# A nanobody against the flagellar regulator FlaF

The target is FlaF, a flagellar biosynthesis regulator from Elioraea.

Target sequence: MTLNHGFILSSPEAFASTAERLLAAGDDLVARSKAFGDQQALWGEVLAAIAASGDTLPSALRDDLLRLAALVLEDLEEVEPDLALHVTVNRAMRDGLGEG

Starting nanobody: QVQLQESGGGLVQAGGSLRLSCAASGHTYILQATGWFRQAPGKEREFVGAIKLEDGSTSYADSVKDRFTISRDNAKNTVYLEMNNLKPEDTAVYYCAASLMLSLPLGRESAYDYWGQGTQVTVSS

Modelled complex:
Amino acid sequence: MTLNHGFILSSPEAFASTAERLLAAGDDLVARSKAFGDQQALWGEVLAAIAASGDTLPSALRDDLLRLAALVLEDLEEVEPDLALHVTVNRAMRDGLGEG
Amino acid sequence: QVQLQESGGGLVQAGGSLRLSCAASGHTYILQATGWFRQAPGKEREFVGAIKLEDGSTSYADSVKDRFTISRDNAKNTVYLEMNNLKPEDTAVYYCAASLMLSLPLGRESAYDYWGQGTQVTVSS
């Protein structure tokens, strides 16, 4: 995990591996249910990290993370979550957190 | 889901003008910025410019500054690239791309999460 601005967040690998499991699950209902559960837990950790960061998190990043977390967690309440949305958001996190 | 579609490409004589459009469809409310990139044959894809959708602020690559203008029409979910005083070296496939995040440098390809299929611009001498 990369520690920036006093902010502790799941590693880019965690976002990438969750996206990979979502893609690989296909029609396997058990794998799909587990992967969405992992997604819910991952983004719950994002919210917890934001709450713990206080004012140390740059406002642009905080706003981005809150908006993405809302998108993810609200969609997970749907009967059929939008797989492509979750994969895209998690890949955006991997790429953003893994910045060069 | 979001889809991006470029349009407006074509053949134009040097010194001419062309306006490209990037129409977004689907869950467009999640988009925060739109960027334009271009790729000439045998070259790496390069940044052209970007616009932040909420406030309309823009940035441009030095090679196109003062000749190209990016604008948006949020009601139509469309971003435009106005290209003026075109030169043969502007010949390329132009791609629009959209980002979910504003905290990343918008000149990097990795900042963009959705990509169009590209539109060809050819500038004849």

The structures here are computer models, and the effects on binding are estimates that no experiment has tested. Residues are numbered sequentially along each chain, without an antibody numbering scheme.

The starting design rests on a helical face of FlaF, mainly through CDR3. The backbone of binder L100 hydrogen-bonds to target R67, while binder L102 and S103 bond to target D64. Binder M101, L104, R108 and Y114 lie against target D64 and L68, G96, E99 and T88, respectively. In CDR1, I30 meets target L71 and Q32 meets target R67, and framework Q1 touches target A84.

1. The swaps Y29F and Q32G alter CDR1, where Y29 grazes target L71 and Q32 lies against target R67. Predicted binding is greatly diminished. F29 settles onto L71 and the backbone of binder I30 bonds to R67, but G32 scarcely reaches that arginine, and binder M101 leaves target L68. Losing the glutamine side chain may cost more than the phenylalanine gains, although the pair does not separate the effects.

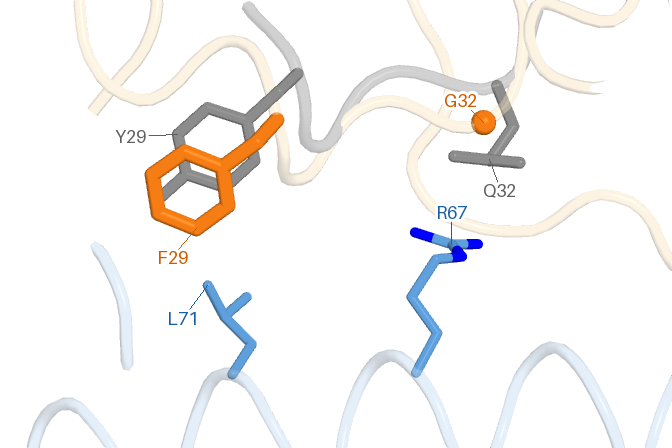
Y29F and Q32G beside target R67 and L71, with old side chains in gray, new ones in orange and target residues in blue. Only one of the repeated predictions is pictured each time, with dashes for its possible hydrogen bonds; the text goes by what most predictions agree on, which may be fewer bonds.

2. L100A and L104I change two CDR3 leucines. Besides its backbone bond, L100 contacts target L68 and V89, while L104 covers target G96. The variant is predicted to be strongly affinity-lowering, and modelling finds no reliable placement for it. Alanine may be too short for the nonpolar patch beneath position 100, but either swap could contribute.

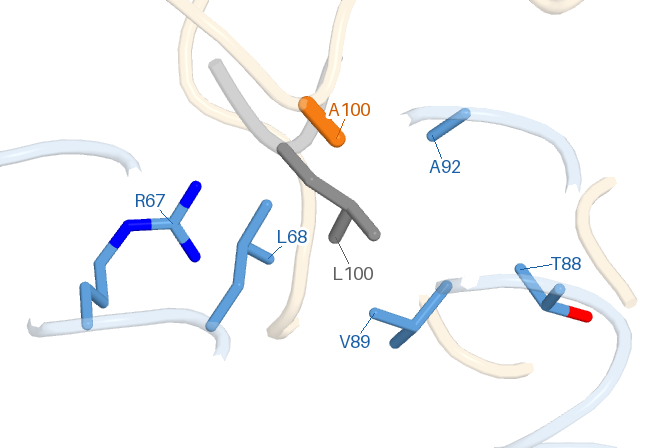
L100A with target R67, L68, T88, V89 and A92.

3. Y114F removes the hydroxyl from the CDR3 ring that rests on target T88. Relative to the starting design, the variant is expected to bind better, and it becomes the best design so far. The ring stays on T88, and binder H27 gains target L85. Binder L100 trades target V89 for A92, and L104 leaves target G96. The hydroxyl seems dispensable here, and the gain may come from these small rearrangements.

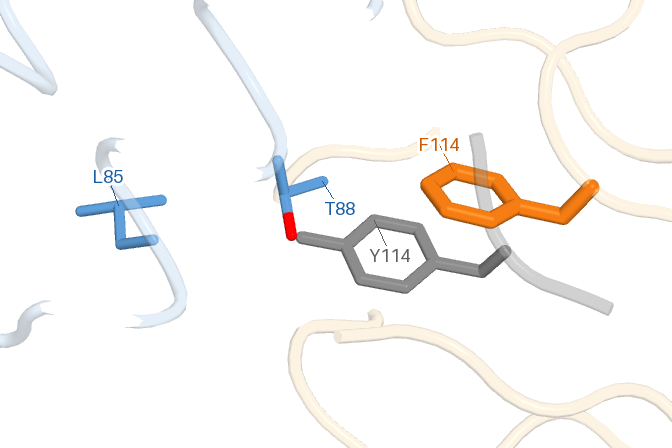
Y114F with target L85 and T88.

4. This variant combines H27R and L100T. In CDR1, H27 hydrogen-bonds to target D82 and touches A84 and L85, while L100 now lies on target A92. The swaps make the modelled nanobody bind much worse. R27 forms a salt bridge with D82, and T100 keeps the backbone bond to target R67 but loses A92. Binder I30 leaves target L71, and binder D113 comes close to the like-charged target D95. An exposed salt bridge may be poor compensation for lost nonpolar packing and added repulsion.

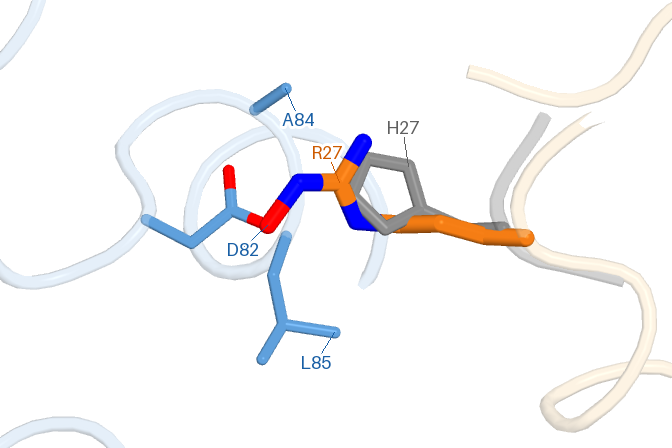
H27R with target D82, A84 and L85.

5. L100R and F114Q replace the side chains that rest on target A92 and T88. Computed binding falls sharply, and no dependable pose emerges. Both swaps put polar groups where hydrocarbon met the helix, and burying an arginine there would plausibly be costly.

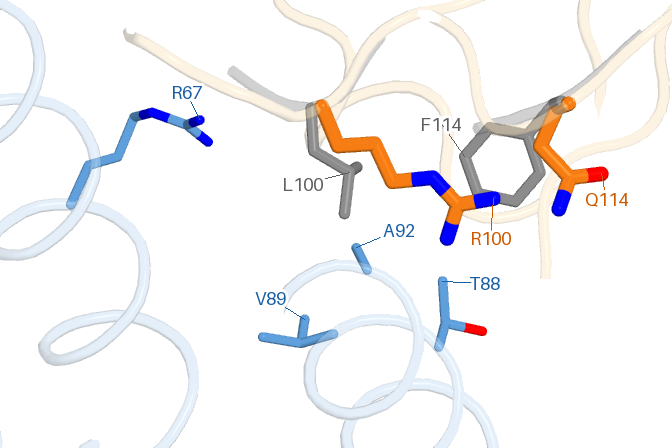
L100R and F114Q laid onto the earlier design's pose, with target R67, T88, V89 and A92.

6. S103M replaces a CDR3 serine that nestles against target A60 and L61 and bonds to D64 through both backbone and side chain. The model rates the swap as affinity-lowering. Methionine keeps the backbone bond and L61 and reaches target G96, but gives up A60 and the side-chain bond. A small hydroxyl-bearing residue apparently suits this spot better than extra nonpolar bulk.

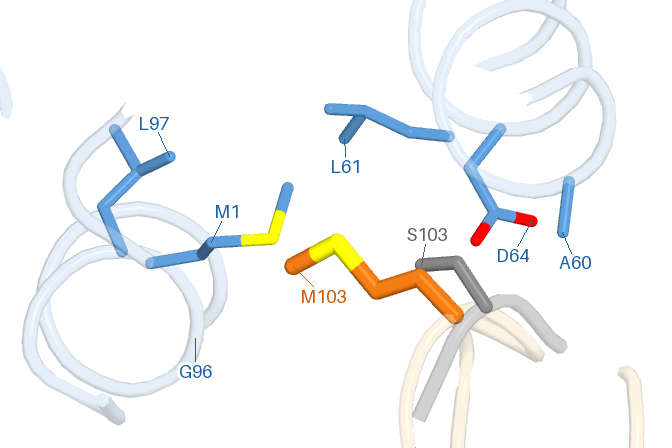
S103M with target M1, A60, L61, D64, G96 and L97.

7. D113A replaces a CDR3 aspartate that just brushes target A92, and F114Y restores the tyrosine on target T88. Relative to the best design so far, the variant is predicted to bind better, and it is carried forward. A113 only skims T88 and A92, while binder L100 returns to target V89 and L104 to target G96. This sequence differs from the start by D113A alone, so its advantage over the start belongs to that swap. The likely reason is the removal of a negative charge near target D95.

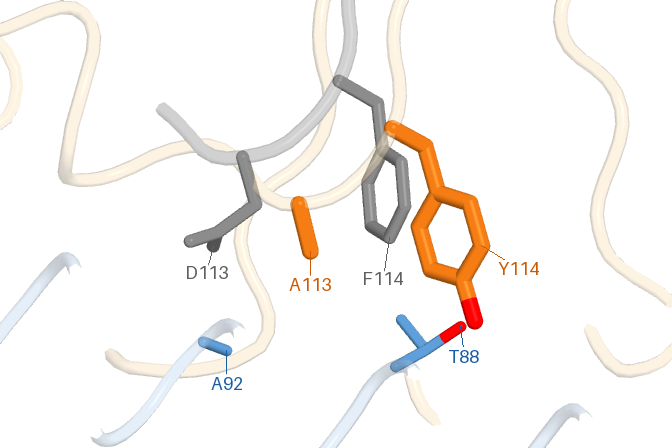
F114Y and D113A with target T88 and A92.

8. L104Q and Y114E put polar side chains in place of those on target G96 and T88. The pair leaves expected binding about the same and is not kept. Q104 still covers G96, whereas E114 hardly touches T88. Binder H27 and Y29 gain contacts, with target A84 and L85 and with L71, respectively, which may offset the loss. Neither the leucine nor the ring appears indispensable.

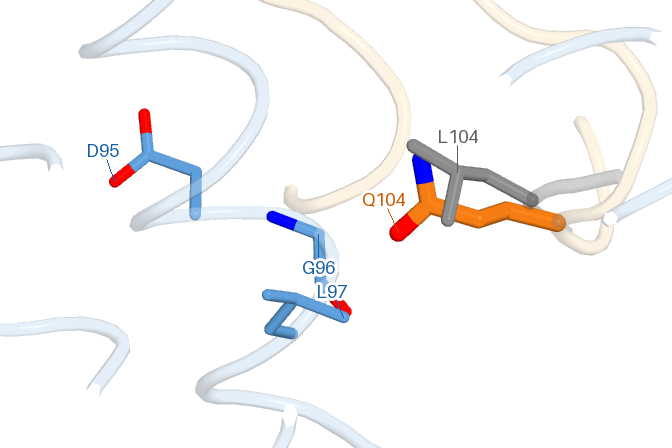
L104Q with target D95, G96 and L97.

9. The swaps are L102P and Y114R. L102 bonds to target D64 through its backbone, and Y114 lies on target T88. Predicted binding is roughly preserved, and the best design so far stands. Proline has no amide hydrogen to donate and rests against D64 instead, while R114 makes only slight contact with T88. Added CDR1 packing on target L71 and L85 may compensate.

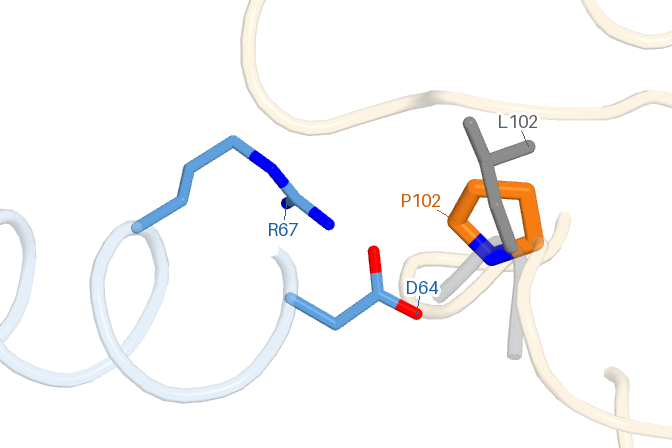
L102P with target D64 and R67.

10. A113M is paired with Y114R, changing the alanine that skims target T88 and A92 and the ring on T88. The variant is computed to be affinity-lowering. M113 presses on A92 and R114 barely reaches T88, while binder M101 loses target L68 and M93. Since Y114R was tolerated alongside L102P, suspicion falls on the methionine, whose bulk may unseat the loop, though it is not tested alone.

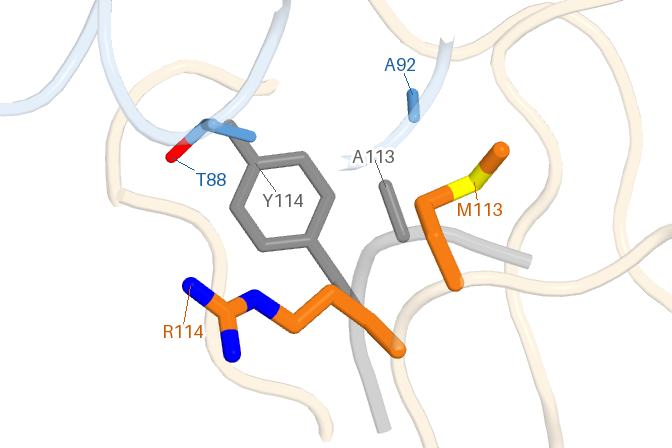
A113M and Y114R with target T88 and A92.

11. L102F enlarges a residue whose contact is its backbone bond to target D64. The variant is expected to bind about as well as the best design so far, and it is set aside. The bond survives, and the ring adds contact with target A60 and D64. Extra nonpolar surface seems to earn little beside this acidic residue.

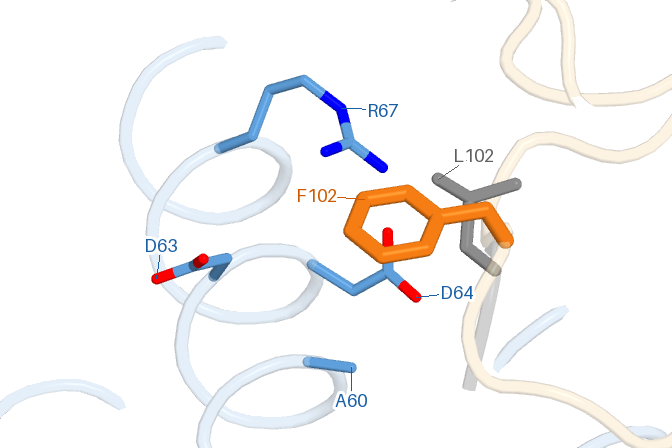
L102F with target A60, D63, D64 and R67.

12. Y29N and L102Q replace the tyrosine that grazes target L71 and the leucine bonded to target D64. Together they make the modelled nanobody bind better, and both are carried forward. N29 has no lasting contact with the target, and Q102 keeps the same backbone bond. The contacts do not explain the gain, and neither swap can be credited alone.

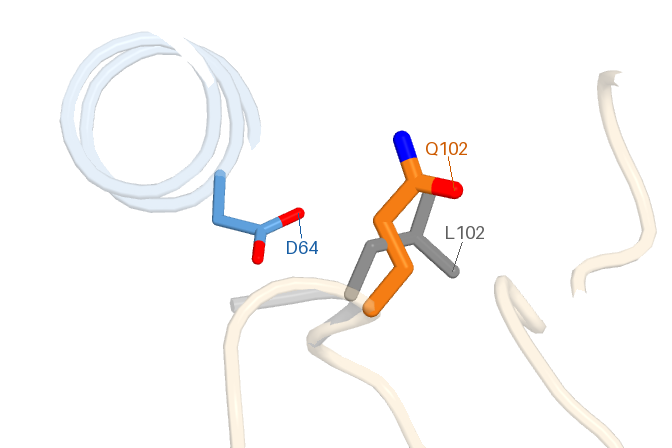
L102Q with target D64.

13. I30N changes the CDR1 residue on target L71, and P105K changes a CDR3 proline with no steady target contact. Predicted binding is greatly diminished. N30 still meets L71 and K105 reaches target E99, but the pose shifts. Binder L100 loses target V89, and M101 loses target D64 and M93. An amide may be a poor partner for L71, or the proline may have been holding the loop in shape.

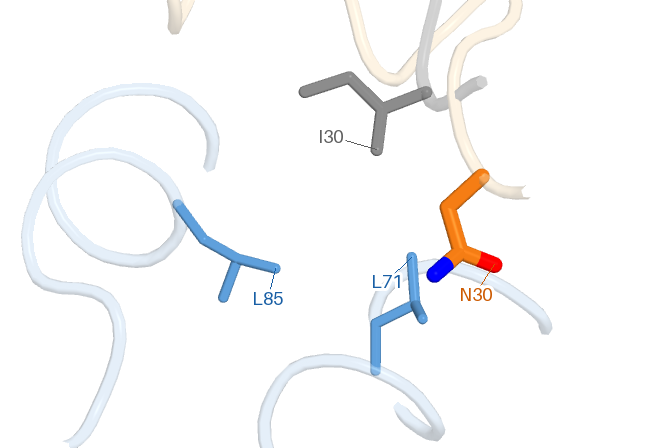
I30N with target L71 and L85.

14. S103T adds a methyl group to the serine beside target A60, L61 and D64, and Y114R replaces the ring on target T88. The model marks the variant as strongly affinity-lowering and cannot place it with confidence. The earlier tolerance of Y114R in a different pairing points toward threonine. It retains a hydroxyl, but its branch may not fit this close site.

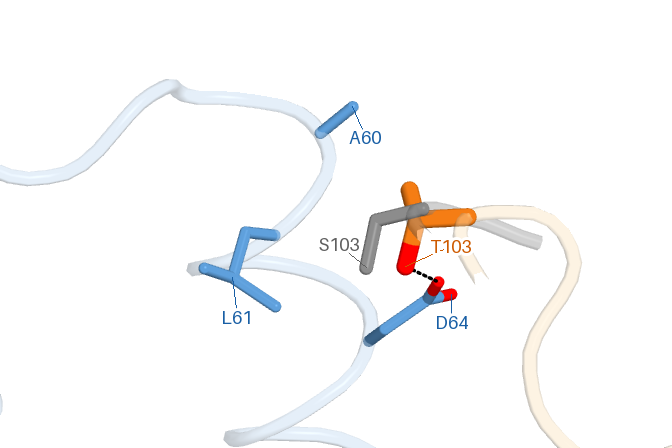
S103T with target A60, L61 and D64.

15. L104I reshapes the side chain on target G96, and S110G trims a CDR3 serine that lies against target D95 and E99. Relative to the best design so far, predicted binding is about the same, and neither swap is kept. I104 stays on G96, G110 only brushes D95 and G96, and binder R108 gains a bond to the G96 backbone. The tolerance of L104I here suggests that L100A caused the loss in variant 2.

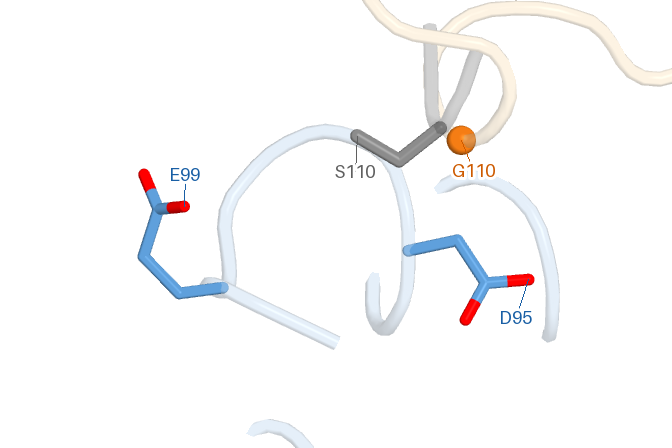
S110G with target D95 and E99.

16. L100G removes the side chain on target V89 from the residue whose backbone bonds to target R67. The swap makes computed binding far worse, leaving no credible pose. Glycine probably empties a nonpolar site and loosens the backbone. This single swap supports the inference from the alanine, threonine and arginine variants that the leucine anchors the loop.

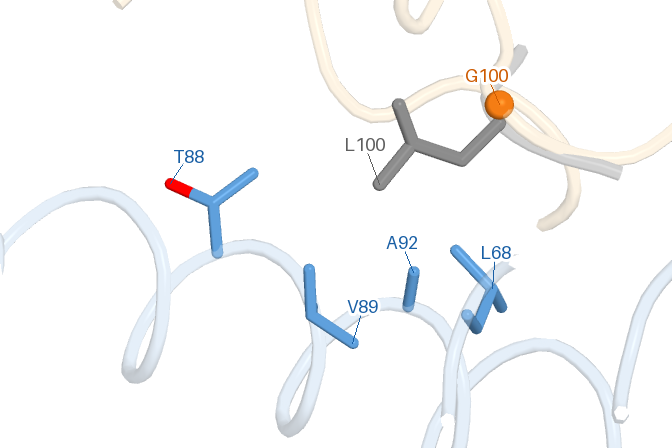
L100G laid onto the earlier design's pose, with target L68, T88, V89 and A92.

The best design overall is variant 12, carrying Y29N, L102Q and D113A. It is predicted to bind far better than the start, with a confidently modelled interface.

Final nanobody: QVQLQESGGGLVQAGGSLRLSCAASGHTNILQATGWFRQAPGKEREFVGAIKLEDGSTSYADSVKDRFTISRDNAKNTVYLEMNNLKPEDTAVYYCAASLMQSLPLGRESAYAYWGQGTQVTVSS

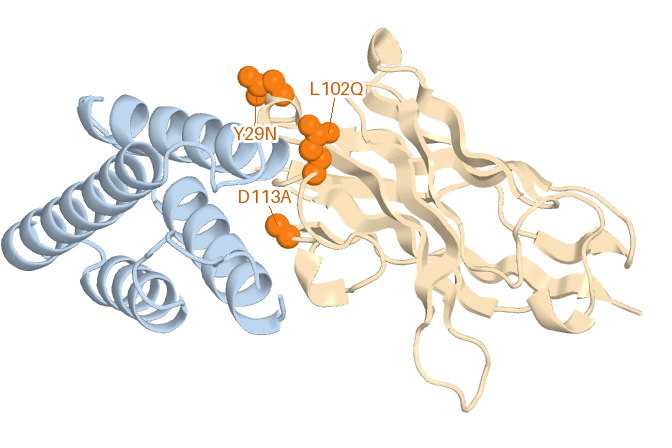
The final complex, with the target in pale blue, the binder in pale orange and side chains that differ from the start as orange spheres.

Against FlaF, the predictions favor an interface carried by binder positions 100 to 103. They favor leucine at 100, on target V89 with a backbone bond to R67, and a small, unbranched serine at 103 that bonds to target D64. M101, never swapped, spans target D64, L68, A92 and M93. Position 102 accepts varied side chains, and the best design has glutamine there together with asparagine at 29. Position 113 does best with a small, uncharged residue, while 104 and 114 are comparatively forgiving. I30 on target L71, Q32 on target R67 and P105 are prudent to keep, although each was changed only in a pair. The models argue against shrinking or adding polarity to position 100, enlarging 103, and placing an acidic or bulky side chain at 113.